Mutational analysis of a minibinder designed against a TRM112-like protein

The target is the multifunctional methyltransferase subunit TRM112-like protein of Atta colombica.

Target sequence: MKLLTHNMLTSRAMKGVTVGYPLKIIARDIRVSEVDFNPEYIARIIPKLDWTVLWKAAESIGHVGELPQILIEDFETNEDFLKKAHHILLEVEVINGDLLCPESGRKFPINDGIPNMLLNEDEI

Starting binder sequence: NIKRLKELIKATIKNIKETMKALFNFLKMGEPSKEFYQVAYELASIIIRQIIKLIKLLIELKEEKKKQQ

Computed backbone of the complex, before any changes:
Amino acid sequence: MKLLTHNMLTSRAMKGVTVGYPLKIIARDIRVSEVDFNPEYIARIIPKLDWTVLWKAAESIGHVGELPQILIEDFETNEDFLKKAHHILLEVEVINGDLLCPESGRKFPINDGIPNMLLNEDEI
Amino acid sequence: NIKRLKELIKATIKNIKETMKALFNFLKMGEPSKEFYQVAYELASIIIRQIIKLIKLLIELKEEKKKQQ
């Protein structure tokens, strides 16, 4: 699971869950791989993310590096910032672990980089 | 029981809708590349599993309704 994907996932479908975002990451296995850098794309997607959630997710798995906690001014032209964001968004993968709903305590397993978001009969 | 199946079907449809929104919004964000397709693949894989579950639940609901006739 890439952290870009994590930024978009919710547990709102669960009964009694009102916020359902963000899900907490419990990472057991992480893979880091090189991804071709597209600064224009990274600059375009950053405003569409919850930056605070991304930063806290990267910190929680030990991969935040030197990424600023608050989105910097004029980030669109700051190549060093865009490279750090690119690394966190696309190059860090959680291969095995869990996504935890803080409201319900439900864990959604991550296997081979894919979260299983299925709901059980007793969770609805 | 039919009531629990209907509630699970409703929650599964909501789950599909939420994840479909995420996929659609992601596809609007940029031009396709191998690595951006990996994120789309992750979202699509979640959705496909949910759709398979929905189909199974609809079949089960049909069978339960048949038992009450």

All structures and effects on binding described here are computed predictions, not laboratory measurements.

Predicted affinity after Ala22Met + Met29Trp + Gln50Ile stands about level with that of the starting binder, which serves as the template until a variant surpasses it. Met22 reaches target Leu9 and Thr10, Trp29 adds target Leu4, Met8 and Leu49 to the methionine's partners, and Ile50 stays against target Leu118. Losses elsewhere, including the hydrogen bond from binder Lys14 to the backbone of target Arg12, may offset the added packing.

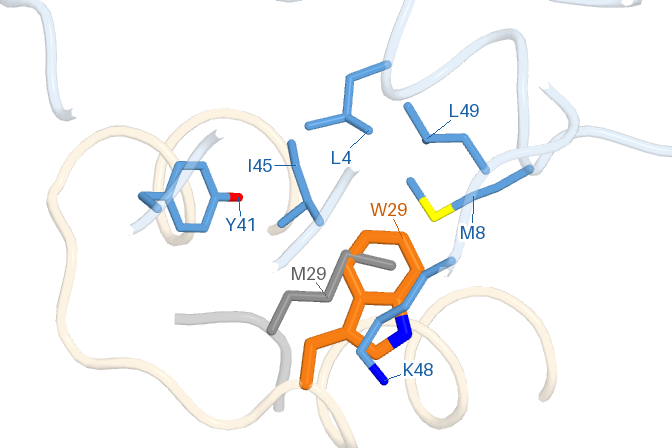
Met29Trp, with the old side chain in gray, the new one in orange, and target residues including Leu4, Met8, Ile45 and Leu49 in blue. The close-ups each come from a single predicted structure, whose polar contacts are dashed; the text goes by what most predictions agree on, which may be fewer bonds.

In silico, Leu8Arg + Val39Ala should lower affinity for the target sharply. Arg8 still lies against target Glu121 and Ile124, but Ala39 gives up most of the valine's packing with target Lys2, Leu4 and Thr5. An underfilled patch is a plausible cause, although the arginine may share the blame.

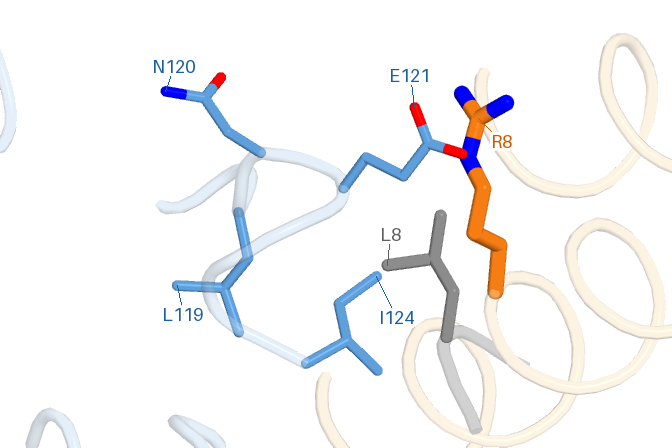
Leu8Arg beside target Leu119, Glu121 and Ile124.

For the Ala11Val + Met29Tyr + Glu31Ile variant, binding is predicted to deteriorate. Val11 gains target Leu119, the Tyr29 backbone hydrogen-bonds to target Arg44, and Ile31 rests on target Tyr41 and Arg44, which the glutamate only grazes. These gains do not explain the decline.

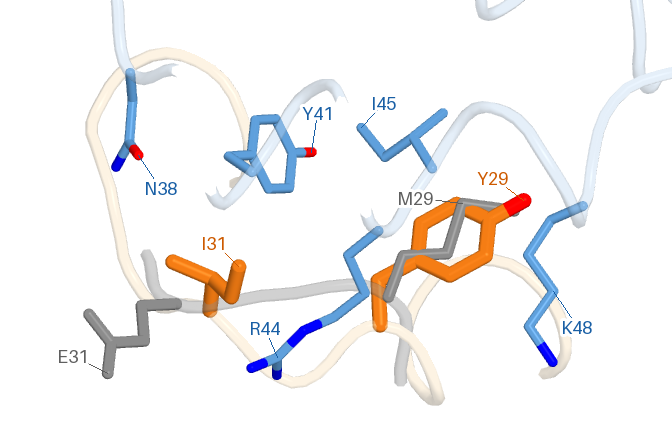
Met29Tyr + Glu31Ile with target Tyr41, Arg44, Ile45 and Lys48.

Computed affinity after Lys28Met + Gln38Glu + Glu42Pro stands far below that of the template. Binder Glu42 normally fits against target Met1, Thr5 and Ile114, hydrogen-bonding to Thr5 and the backbone of target Lys2. Proline forfeits nearly all of this and may also distort the second helix. A new salt bridge from Glu38 to target Lys2 does not rescue the variant, and Met28 makes no lasting contact.

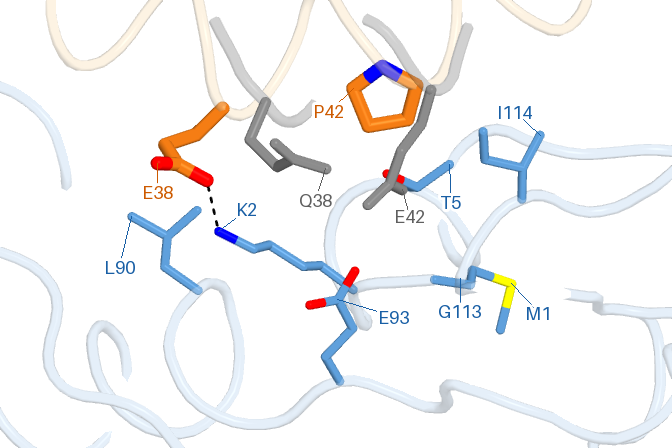
Gln38Glu + Glu42Pro near target Met1, Lys2, Thr5 and Ile114.

According to the model, Glu31Phe + Val39Glu + Glu42Asn should greatly reduce affinity. No reliable binding arrangement emerges, so the new contacts are unknown. Placing a charge in the valine's packing site while shortening the hydrogen-bonding side chain at binder position 42 could undermine recognition of the target's N-terminus.

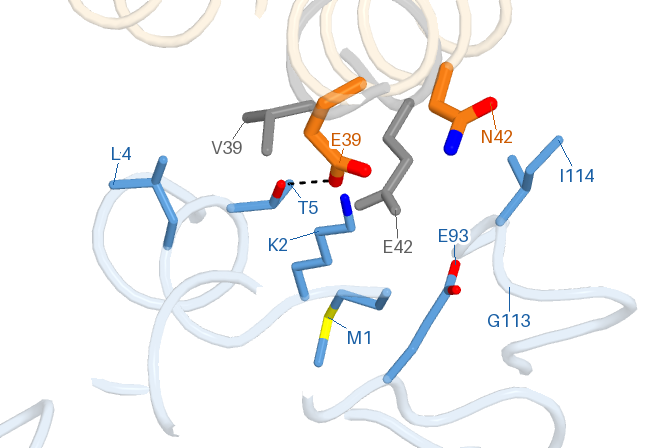
Val39Glu + Glu42Asn, shown with target Met1, Lys2, Leu4 and Thr5.

For the Glu18Asp + Phe26Arg + Arg49Lys variant, modelled binding persists essentially unchanged, and the template is kept. Arg26 retains the phenylalanine's contact with target Met8 and exchanges packing on target Leu4 for a hydrogen bond to target Tyr41, perhaps an even trade. Asp18 remains marginal, while Lys49 loses most of the arginine's contact with target Asn116 and Leu118.

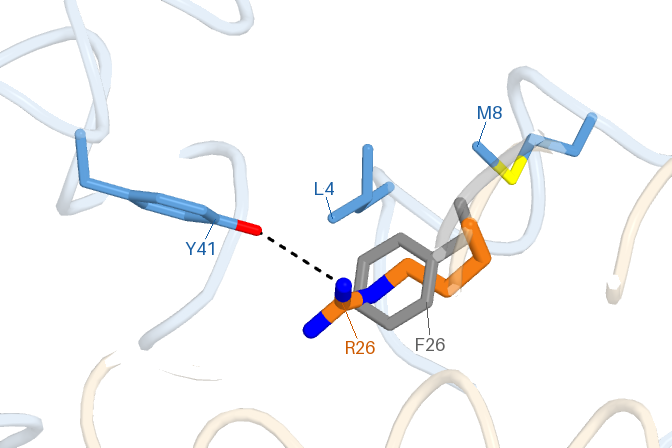
Phe26Arg among target Leu4, Met8 and Tyr41.

Expected affinity after Lys14Phe + Met29Val + Phe36Met is roughly level with that of the template, which stays in place. Phe14 packs against target Arg12 instead of hydrogen-bonding to its backbone, Val29 adds target Tyr41 and Arg44, and Met36 keeps the phenylalanine's partners. Binder Asn15 loses its hydrogen bond to the backbone of target Met117, possibly cancelling any gain.

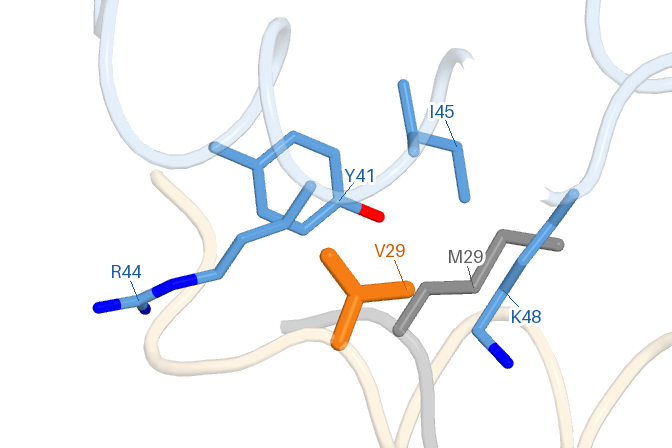
Met29Val beside target Tyr41, Arg44, Ile45 and Lys48.

In silico, Ser33Glu + Phe36Met should raise affinity, and this variant becomes the template. Whereas Ser33 in the binder's loop has no stable partner, the longer glutamate reaches target Asn38 and hydrogen-bonds to it. Met36 preserves packing with target Tyr41 and Leu90. The new polar contact is the likelier source of the gain, but neither mutation is tested alone.

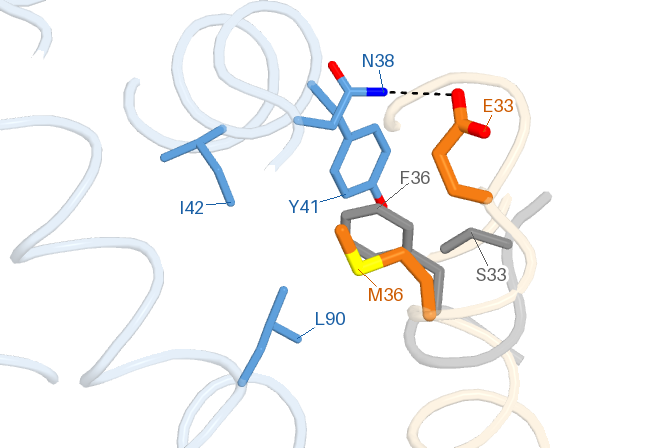
Ser33Glu + Phe36Met with target Asn38, Tyr41 and Leu90.

With Asn15Ser + Met20Ile + Glu35Pro, binding is expected to weaken. Ser15 appears too short to keep the asparagine's hydrogen bond to the backbone of target Met117. Pro35 stays on target Val35 and removes a negative charge near target Asp36, while Ile20 lies off the interface. The lost hydrogen bond is the most evident liability.

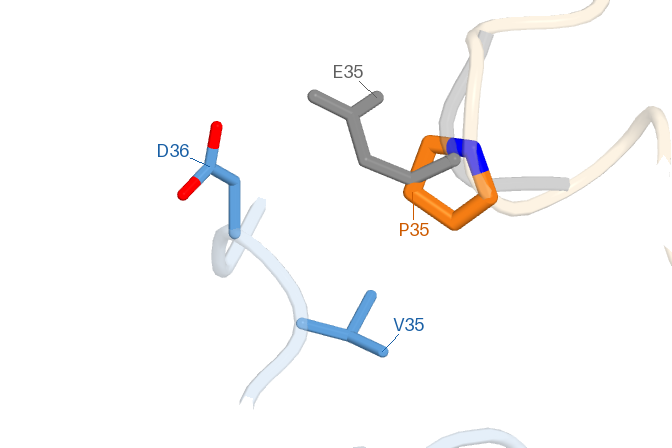
Glu35Pro next to target Val35 and Asp36.

Predicted affinity after Lys14Ser + Ile46Leu falls far below that of the template. Binder Ile46 fits against target Leu9, Pro115 and Met117, whereas leucine keeps only Met117, suggesting that this hydrophobic site is sensitive to side-chain branching. Ser14 also drops the hydrogen bond to the backbone of target Arg12, which may add to the cost.

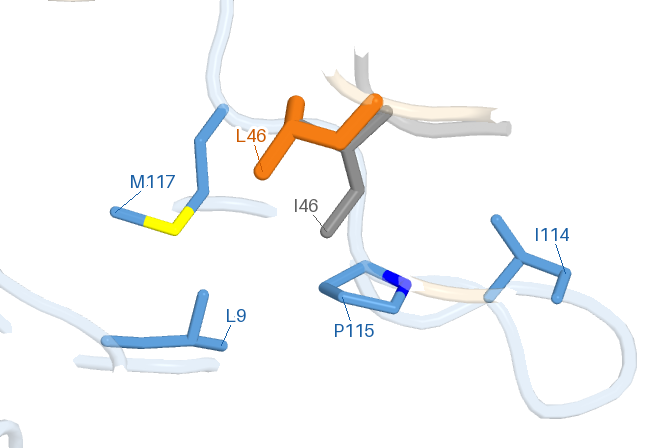
Ile46Leu with target Leu9, Pro115 and Met117.

By computation, Met36Phe + Glu42Tyr + Leu43Tyr should lower affinity. The binder docks differently: Tyr42 leaves the target's N-terminus for its Asn116, Met117 and Leu118, Tyr43 moves from target Thr5 to Leu9 and Thr10, and Phe36 has no steady partner. The two aromatic rings may be too bulky for the original fit around Thr5.

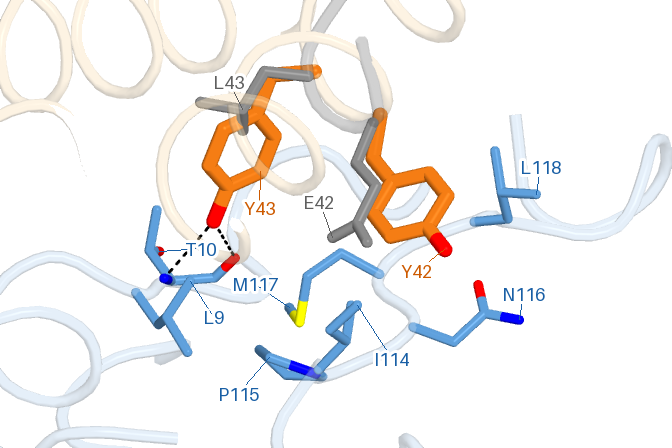
Glu42Tyr + Leu43Tyr, with the old binder laid onto the new pose, near target Leu9, Thr10, Asn116, Met117 and Leu118.

For the Ala11Leu + Glu31Gly + Met36Gly variant, predicted binding improves, making it the new template. Leu11 keeps the alanine's contact with target Ile124 and extends to target Lys15. Gly31 makes no persistent contact, and Gly36 surrenders most of the packing with target Tyr41 and Leu90. However, binder Glu33 switches from target Asn38 to a salt bridge with target Arg44, and binder Glu35 takes over the hydrogen bond to Asn38. The glycines may let the loop settle more favorably.

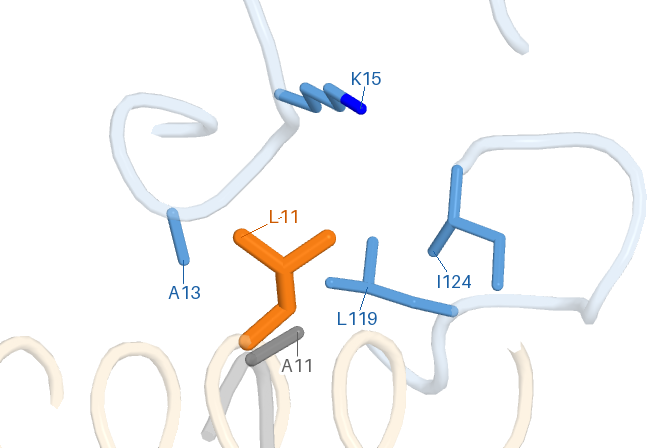
Ala11Leu among target Ala13, Lys15, Leu119 and Ile124.

Modelled affinity after Leu27Ile + Glu35Pro + Arg49Met stands above that of the template, and all three mutations are carried forward. Pro35 trades the hydrogen bond to target Asn38 for packing with target Val35, Tyr41 and Leu90. Ile27 lies outside the interface, and Met49 only brushes the arginine's former partners. Proline reaches only Val35 in the earlier variant containing Met36, so it may now be using surface that the methionine has vacated.

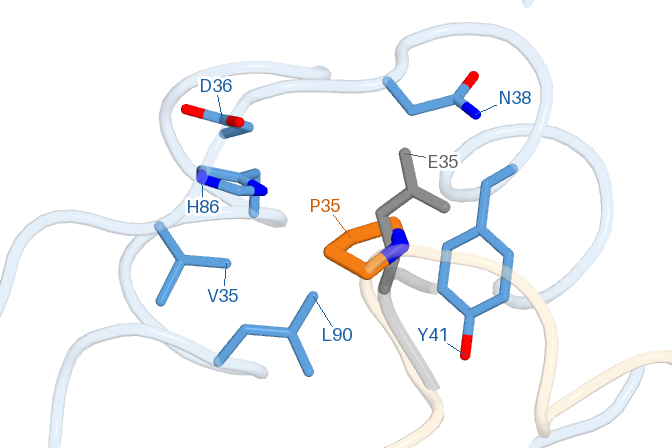
Glu35Pro with target Val35, Asn38, Tyr41 and Leu90.

In silico, Leu11Ala + Met29Leu + Ile46Met should reduce affinity. Ala11 largely loses the leucine's hold on target Leu119, Glu123 and Ile124. Leu29 gains a backbone hydrogen bond to target Arg44 but releases target Met8 and Ile45. Since Met46 keeps the isoleucine's partners, thinner packing along the first helix is the more apparent explanation.

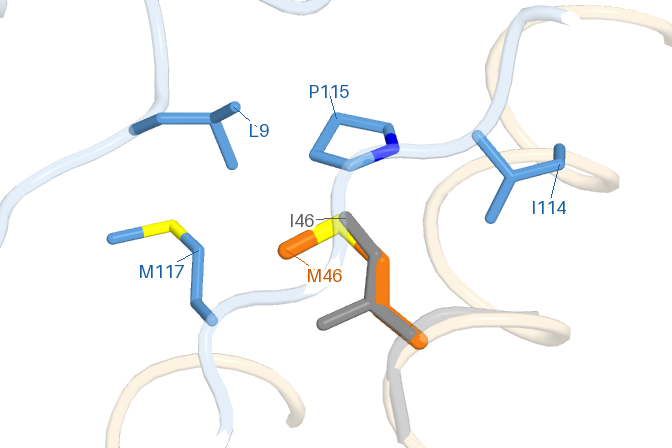
Ile46Met against target Leu9, Pro115 and Met117.

For the Leu8Ile + Lys14Gln + Gly31Ala variant, computed binding deteriorates severely. Ile8 keeps target Ile124 but loses target Glu121, Gln14 still touches target Ala13, and Ala31 lacks the backbone hydrogen bond that glycine makes to target Tyr41 in this template. Binder Asn15 also loses its bond to target Met117. Small changes in shape thus seem to loosen both the first helix and the loop.

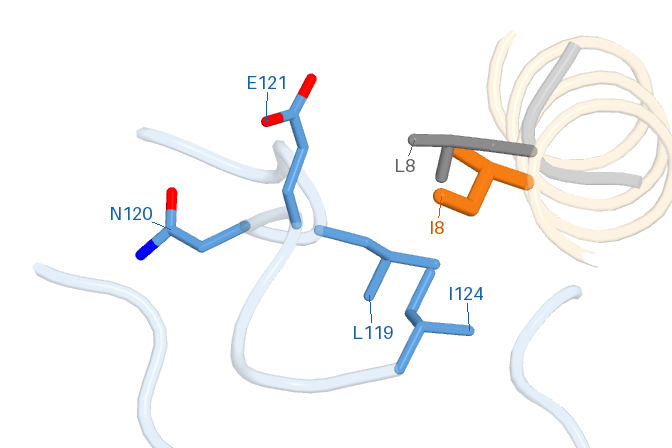
Leu8Ile beside target Leu119, Glu121 and Ile124.

Predicted affinity after Leu11Ala + Glu33Asn + Pro35Ser stands below that of the template. Ala11 again falls short of the target's C-terminal tail, and neutral Asn33 cannot form the salt bridge with target Arg44. Ser35 hydrogen-bonds to the backbone of target Asp36 but abandons target Val35 and Leu90. Any of these losses could contribute.

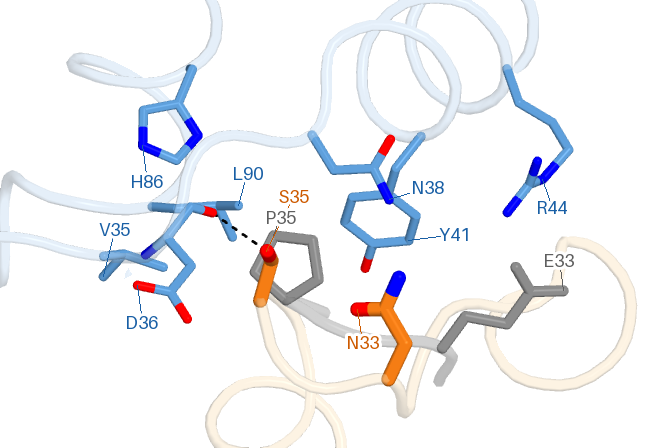
Glu33Asn + Pro35Ser with target Val35, Asp36, Tyr41, Arg44 and Leu90.

The best design overall is therefore Ala11Leu + Leu27Ile + Glu31Gly + Ser33Glu + Glu35Pro + Phe36Gly + Arg49Met. It is predicted to bind far better than the starting binder, and its interface is modelled with confidence.

Final binder sequence: NIKRLKELIKLTIKNIKETMKALFNFIKMGGPEKPGYQVAYELASIIIMQIIKLIKLLIELKEEKKKQQ

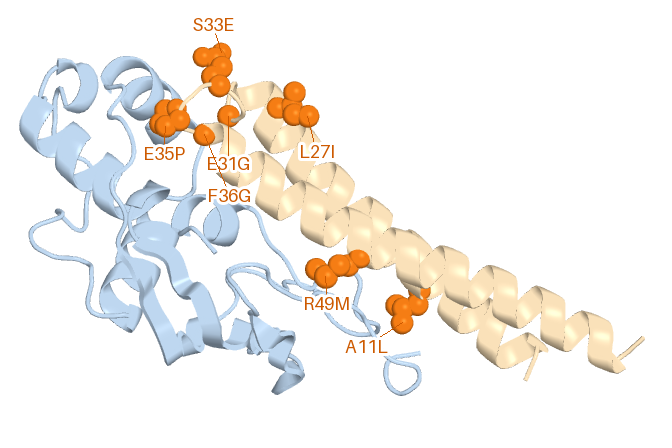
The final complex, with the target in pale blue, the binder in pale orange and side chains that differ from the start as orange spheres.

Because mutations are always combined, the preference at each position is an inference. On the binder's second helix, the predictions favor a compact hydrophobic Val39 and a hydrogen-bonding Glu42 at the target's N-terminus, with Leu43 alongside and Ile46 covering target Leu9, Pro115 and Met117. On the first helix, they favor leucines at positions 8 and 11 against the target's tail, Asn15 bonded to the target backbone, and a hydrophobic residue at 29 that reaches target Ile45. Around the loop, they favor glycines at 31 and 36, an acidic residue at 33 facing target Arg44, and proline at 35 on target Val35, Tyr41 and Leu90. Binder positions 22, 26, 49 and 50 appear more tolerant. The predictions disfavor variants that shrink or charge Val39, replace Glu42, shorten Leu11 or Asn15, or interchange leucine and isoleucine at positions 8 and 46.